A phenylalanine on a strand near the N-terminus marked the binding site on the target, an N-acetyltransferase domain-containing protein from Sphingobacterium. The binder was a 74-residue helical minibinder. All structures and binding effects described here were computed, and none is an experimental finding.

Target sequence: MKIITKFVIATEQDIEKLSMLAKDISTEKFSLVVEEQQLRTYLAANFNEKHLLKEVNSLSNQWLMVSVDDRPAGFARITSKGIRPDMAPRKRMIRIADFGILKVYANTTAKDSLLQKCLELCRSYDSIWIAEYVEDSLKEYFERNAFITLHNSGEHEGLLLPAVYMLREQP

Starting binder: DIEALLELLEEKADEDELAYQAYKILKKVKQNFKGDYSISDLIDYIHEHVIPDSDNPDVREAVKAVIAILKAMQ

Folding the sequences together gives this model.
């Protein structure tokens, strides 16, 4: 079983793969907790190919995709964008956003490959933050990887769902 | 030339962090210039529009690399 995490670059092929993957993962995460039309609008706004082309080319973002035997399995975005949790203003913080793995690969080490690459890329920051839907199935996974759930509440940026902040302090 | 440099960076960008960031920087810079331009025009664009928007150490390192290469091409 070959599990590899790579950067997404702005080729037509990579953008098409990312778009389909992100829509599938988001559907798995949210189809039971939002109305179908709300989800369709969210996917169309955030994961269409023109939007993703712009986001992948942005210097604010680093996009990663993990593959299992050359099949797209998961993705994450490392980004300086978003409303960070209320913390000390002099800390350099970075966000892991939209971290997700297809359910069919949940029993593989794909999520570990993806997270380790994220952590390597964030090594120069003081802390890493996540803001995800309160019932996201990966919450416990992040807790096992030294993320702490904060008492601060937030809102998922595209779906108006309750979100929790999570934080990992770097050495 | 610039197109050859872009092709080289693209080839390495999916596995190498510095190449990834350098590719994105150069692609962004090149897209703002159609027709005639000089290497100095590209370097000036980086200083004016890329550096102010970068607080990521890896982006700053890639900016230094891109500028060094562009200066060598002059």
């Amino acid at each position: 079983m070959k599990i590899i995490t790579k950067f997404v670059i702005a080729t037509e092929q990579d953008i098409e793969k990312l778009s389909m993957l992100a829509k599938d993962i988001s559907t798995e995460k949210f189809s039971l907790v939002v109305e179908e039309q709300q989800l369709r609008t969210y996917l169309a706004a955030n994961f269409n190919e023109k939007h993703l082309l712009k986001e992948v080319n942005s210097l604010s973002n680093q996009w990663l995709m993990v593959s299992v035997d050359d099949r797209p399995a998961g993705f994450a975005r490392i980004t300086s964008k978003g409303i960070r949790p209320d913390m000390a203003p002099r800390k350099r913080m970075i966000r892991i956003a939209d971290f997700g793995i297809l359910k069919v690969y949940a029993n593989t080490t794909a999520k570990d490959s993806l997270l380790q690459k994220c952590l390597e890329l964030c090594r120069s920051y003081d802390s890493i933050w996540i803001a995800e839907y309160v019932e996201d199935s990966l919450k416990e996974y992040f807790e096992r990887n030294a993320f702490i759930t904060l008492h601060n509440s937030g809102e998922h940026e595209g779906l108006l769902l309750p979100a929790v902040y999570m934080l990992r302090e770097q050495p | 030339d610039i197109e050859a440099l872009l092709e080289l960076l693209e080839e390495k960008a999916d596995e190498d962090e510095l190449a990834y960031q350098a590719y994105k920087i150069l692609k962004k810079v090149k897209q703002n210039f159609k027709g005639d331009y000089s290497i100095s025009d590209l370097i000036d664009y980086i200083h004016e529009h890329v550096i102010p928007d970068s607080d990521n150490p890896d982006v700053r390192e890639a900016v230094k690399a891109v500028i060094a290469i562009l200066k060598a091409m002059q």

In the starting model, the binder's first loop ran alongside target Lys6 and Phe7, and its second helix extended from Phe7 and Ile9 to the target segment spanning Val56 to Trp63. Each variant was made from the baseline, the best design up to that point, and compared with it.

The D55S variant was predicted to bind about as tightly as the baseline. Neither aspartate nor serine made steady target contact from this binder loop, and the mutation was not kept.

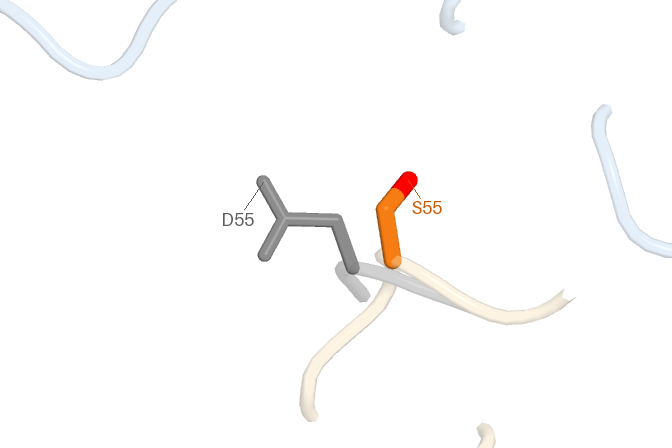
D55S, with no target residue near enough to draw; close-ups show old side chains in gray, new ones in orange and target residues in blue. The close-ups each come from a single predicted structure, whose polar contacts are dashed; only those that persist from model to model count as bonds in the text.

For the variant combining A13E and E17M, expected binding was far weaker. Binder Ala13, in the first helix, had grazed target Phe7 and Ile9. Binder Glu17, in the second, had rested against Phe7 and Leu121 and formed a salt bridge with Arg123. The variant could not be placed reliably on the target, so neither mutation could be singled out.

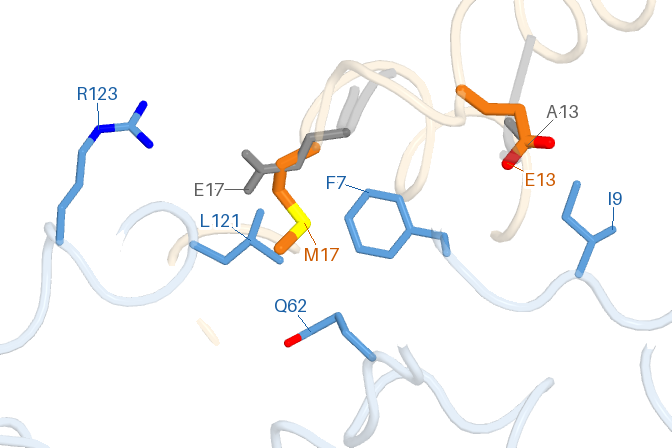
A13E and E17M beside target Phe7, Ile9, Leu121 and Arg123.

Assessed together, E17D and K27R also gave much weaker predicted binding. Both preserved charge but altered reach, at binder positions that had paired with target Arg123 and hydrogen-bonded to the Ala10 backbone, respectively. No dependable binding geometry emerged to show which mattered.

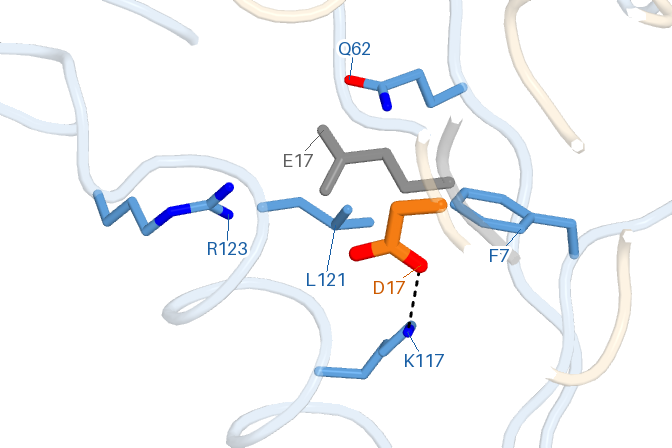
E17D beside target Phe7, Leu121 and Arg123.

With E17T, computed binding came out far stronger, and this variant became the baseline. Threonine gave up the Arg123 salt bridge but stayed against target Phe7 and Leu121, while binder Tyr23 gained contact with Ile9. A compact, uncharged side chain may have suited this hydrophobic patch better than a carboxylate.

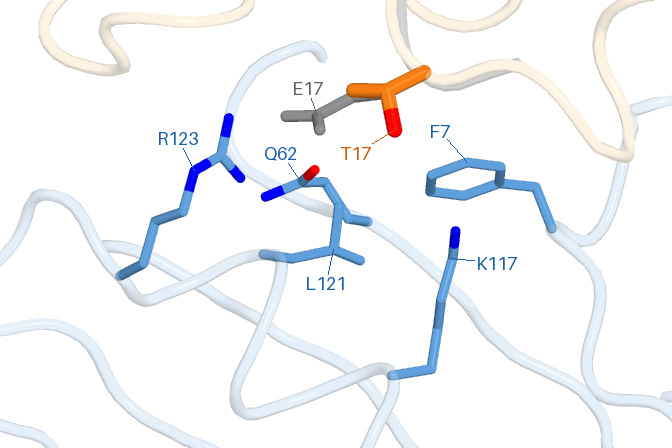
E17T among target Phe7, Leu121 and Arg123.

With K27N, the binder was predicted to grip the target less well. Lys27, on its second helix, had donated a hydrogen bond to the backbone of target Ala10. Asparagine, probably too short to reach that far, only brushed target Asn57.

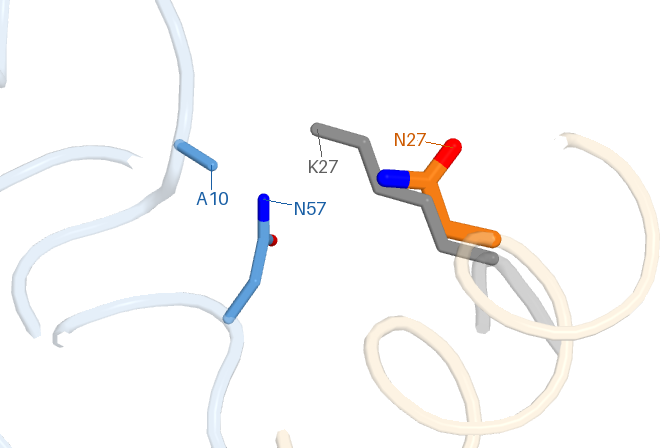
K27N with target Ala10 and Asn57.

When K24T was introduced, the prediction was a large impairment. Binder Lys24 had hydrogen-bonded to the backbone of target Val56, Ser58 and Asn61 while lying against Asn57 and Leu59. A lysine amine can serve several carbonyls at once, which short threonine presumably could not do, although the modelled complex was too uncertain to confirm this.

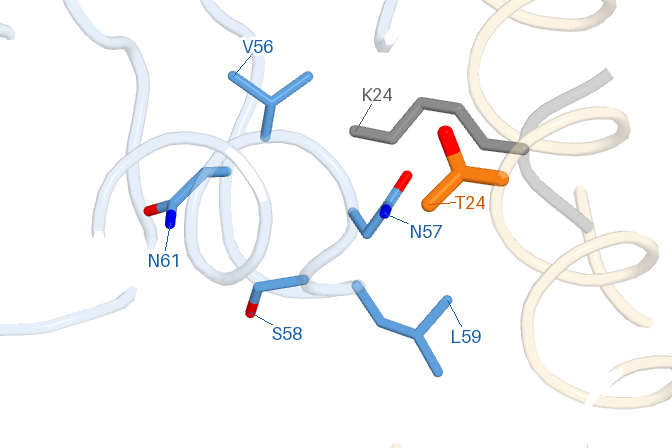
K24T beside target Val56, Asn57, Ser58, Leu59 and Asn61.

The E15T variant was predicted to bind more tightly and became the baseline. In the binder's first loop, threonine still leaned on target Lys6 but lacked the glutamate's salt bridge to it. Binder Ala13, Asp14 and Tyr23 also lost contact with target Ile9, so the contacts did not explain the gain.

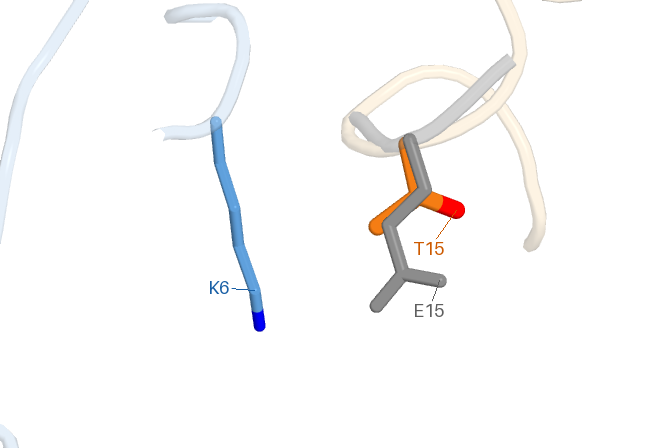
E15T next to target Lys6.

For Y20F, expected binding was weaker. The ring, midway along the binder's second helix, still sat against target Phe7, Ile9 and Gln62, but the hydrogen bond to the Trp63 backbone disappeared. Because only the hydroxyl had been removed, that bond was the likely source of tyrosine's advantage.

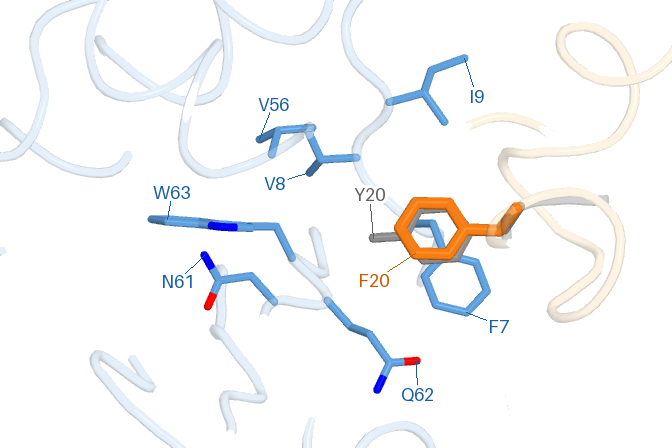
Y20F among target Phe7, Ile9, Gln62 and Trp63.

Assessed as a pair, D14H and Q21N gave stronger predicted binding, and both were carried forward. Binder His14 lost the aspartate's salt bridge to target Lys6 but kept the packing there and the backbone-to-backbone hydrogen bond with Phe7. It also reached Ile9 and hydrogen-bonded to the target's own Asp14. Binder Asn21 only skimmed target Gln62, to which glutamine had hydrogen-bonded, while binder Ala13 and Tyr23 returned to Ile9. The new histidine contacts offered a plausible explanation, but the mutations were not separated.

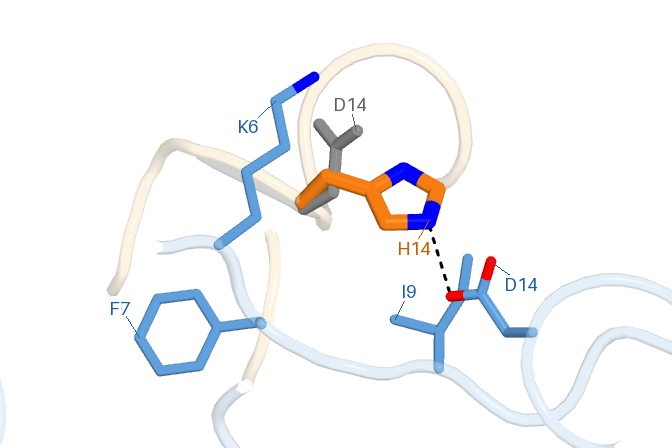
D14H with target Lys6, Phe7, Ile9 and Asp14.

With Y20F and I25M, computed binding came out weaker. Binder Phe20 again lacked the bond to target Trp63, and Met25 made only marginal contact with target Leu59, against which isoleucine had packed. Y20F alone had already been unfavorable, leaving the methionine's effect unresolved.

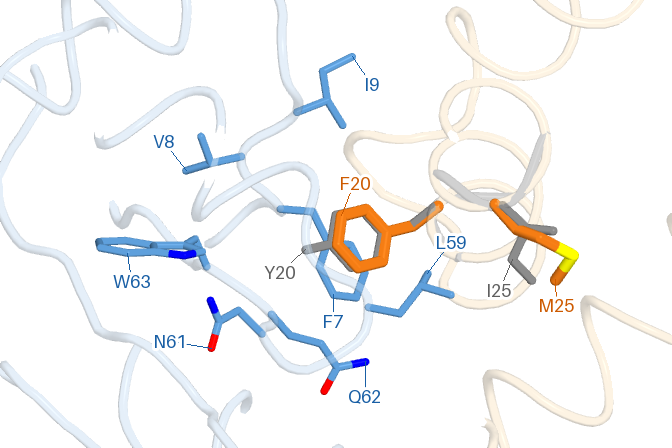
Y20F and I25M with target Phe7, Ile9, Leu59, Gln62 and Trp63.

With A13P and I25G, the binder was predicted to hold the target far less well, and no trustworthy complex was obtained. Binder Ala13 had touched target Ile9, and Ile25 had covered Leu59. Proline removes a backbone hydrogen-bond donor and glycine offers no side chain for packing, so either could have disturbed its helix or the interface.

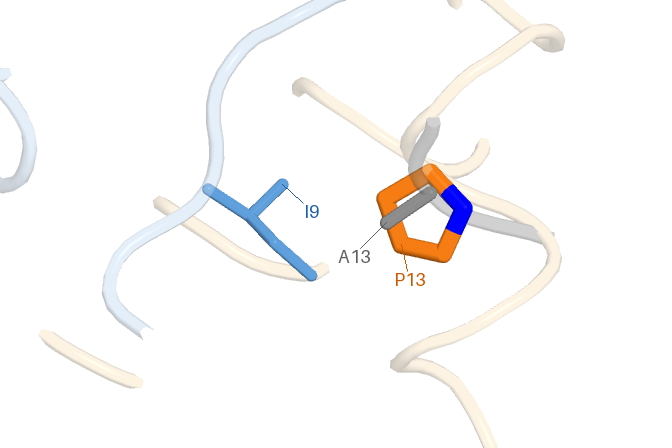
A13P next to target Ile9.

When D58N was introduced, predicted binding was essentially unchanged, and the baseline stood. This residue in the binder's fourth helix traded a salt bridge with target Arg123 for a hydrogen bond to the Leu121 backbone, and binder Asn21 gained one to Gln62. The exchanges may have offset one another.

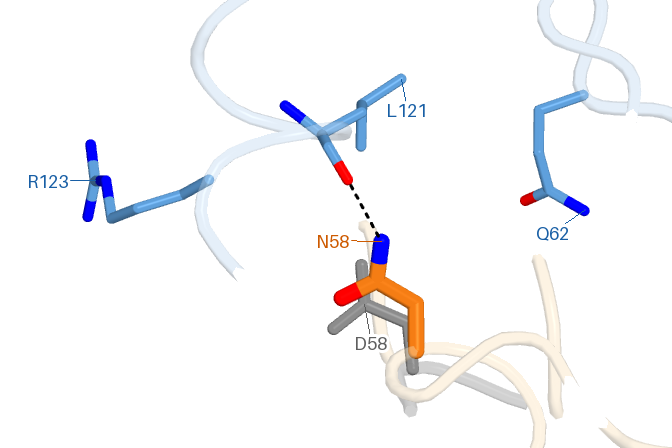
D58N with target Gln62, Leu121 and Arg123.

The K24T variant, made from the updated baseline, was predicted to bind less tightly. This time the contacts could be read: threonine still met target Asn57 and Leu59 but made none of lysine's backbone hydrogen bonds. Binder Val59 gained contact with target Leu59, and binder Pro57 left Tyr125. Packing alone apparently could not replace the amine.

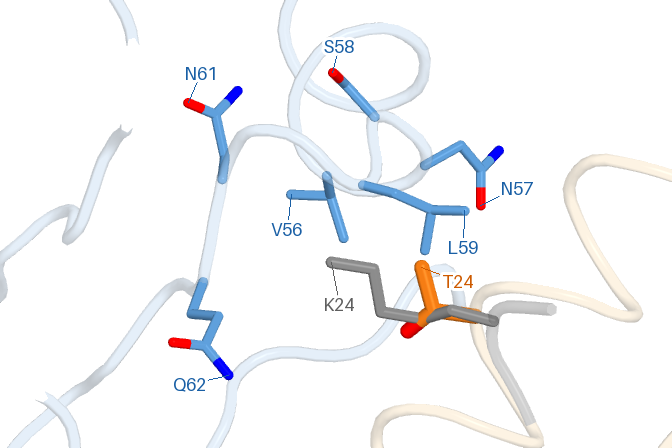
K24T with target Val56, Asn57, Ser58, Leu59, Asn61 and Gln62.

For H14F, expected binding was weaker. In the binder's loop, phenylalanine preserved the packing on target Lys6 and Ile9 and the backbone bond with Phe7, but its nonpolar ring could not hydrogen-bond to target Asp14. This suggested that histidine contributed through its polar nitrogens as well as its shape.

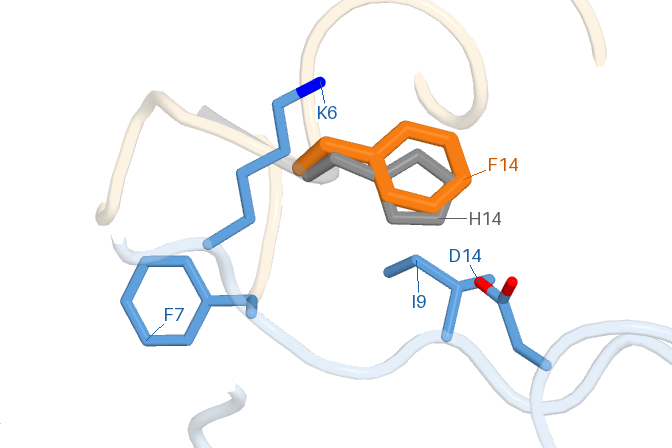
H14F with target Lys6, Phe7, Ile9 and Asp14.

Assessed together, H14T and D58W gave weaker predicted binding. Binder Thr14 retained the contacts with target Lys6, Phe7 and Ile9 but lost the bond to Asp14. Binder Trp58 gave up the Arg123 salt bridge, settled against target Gln62, Ile78 and Tyr125, and hydrogen-bonded to the Leu121 backbone. Binder Tyr20, Asn21 and Asn56 added hydrogen bonds, while Ala13 left target Ile9. The added contacts brought no net benefit, and the loss at position 14 echoed H14F, although tryptophan could also have been responsible.

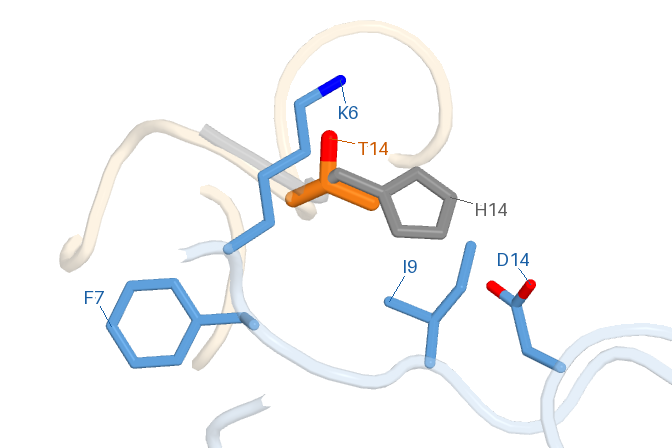
H14T with target Lys6, Phe7, Ile9 and Asp14.

With S40D, computed binding came out about equal to the baseline's, and the mutation was not kept. This position in the binder's third helix had no stable target contact before or after, consistent with its tolerance of a new charge.

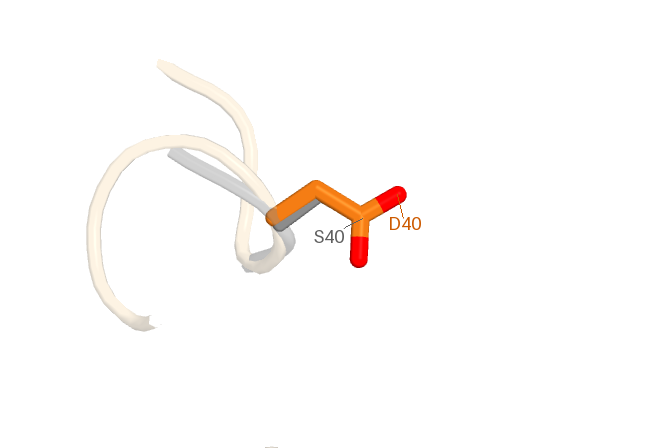
S40D, with no target residue near enough to draw.

With Y20L and V50E, the binder was predicted to grip far more weakly. Its Leu20 kept only target Phe7, losing Ile9, Gln62 and the Trp63 bond. In its third helix, Glu50 lost valine's faint contact with target Leu59. Binder Ala13, Tyr23 and Pro57 also came away from the target, while Glu10, Asn21 and Asp53 found new contacts, suggesting a shifted interface. Losing both ring and hydroxyl at position 20 was a plausible cause, but V50E was not isolated.

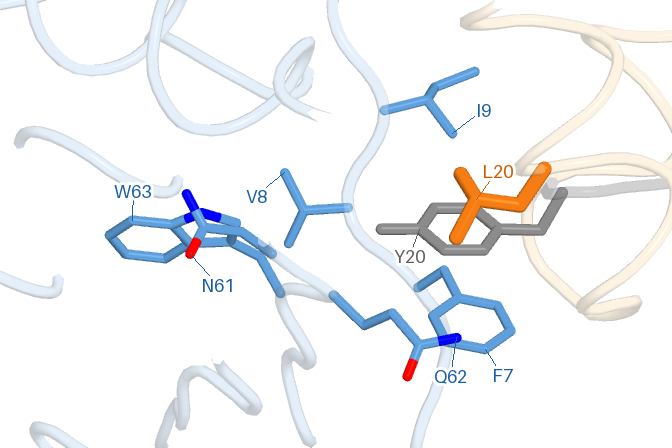
Y20L with target Phe7, Ile9, Gln62 and Trp63.

The best design overall carried D14H, E15T, E17T and Q21N. Its interface was modelled with confidence, and its predicted binding was far stronger than the starting binder's.

Final binder: DIEALLELLEEKAHTDTLAYNAYKILKKVKQNFKGDYSISDLIDYIHEHVIPDSDNPDVREAVKAVIAILKAMQ

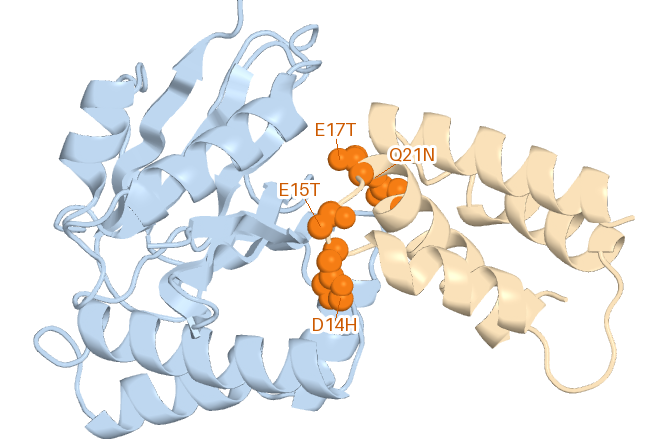
The final complex, with the target in pale blue, the binder in pale orange and side chains that differ from the start as orange spheres.

For this target, the predictions favored a binder that combined packing around Phe7 and Ile9 with hydrogen bonds to exposed backbone. Binder position 20 called for tyrosine, with its ring on that patch and its hydroxyl reaching Trp63. Positions 24 and 27 favored long lysines, directed at the backbone of Val56, Ser58 and Asn61 and of Ala10, respectively. Position 14 favored histidine, a polar ring able to reach target Asp14. Ala13 and Ile25 supplied nonpolar contact with target Ile9 and Leu59, though neither was varied alone.

At binder positions 15 and 17, small, neutral threonines were preferred to glutamates despite the lost salt bridges, and the charge at position 58 appeared dispensable. The predictions argued against shortening either lysine, removing the hydrogen-bonding groups at positions 14 and 20, or placing proline and glycine together in the contacting helices. Mutations at positions 40 and 55, which lacked steady target contact when tested, offered no predicted gain.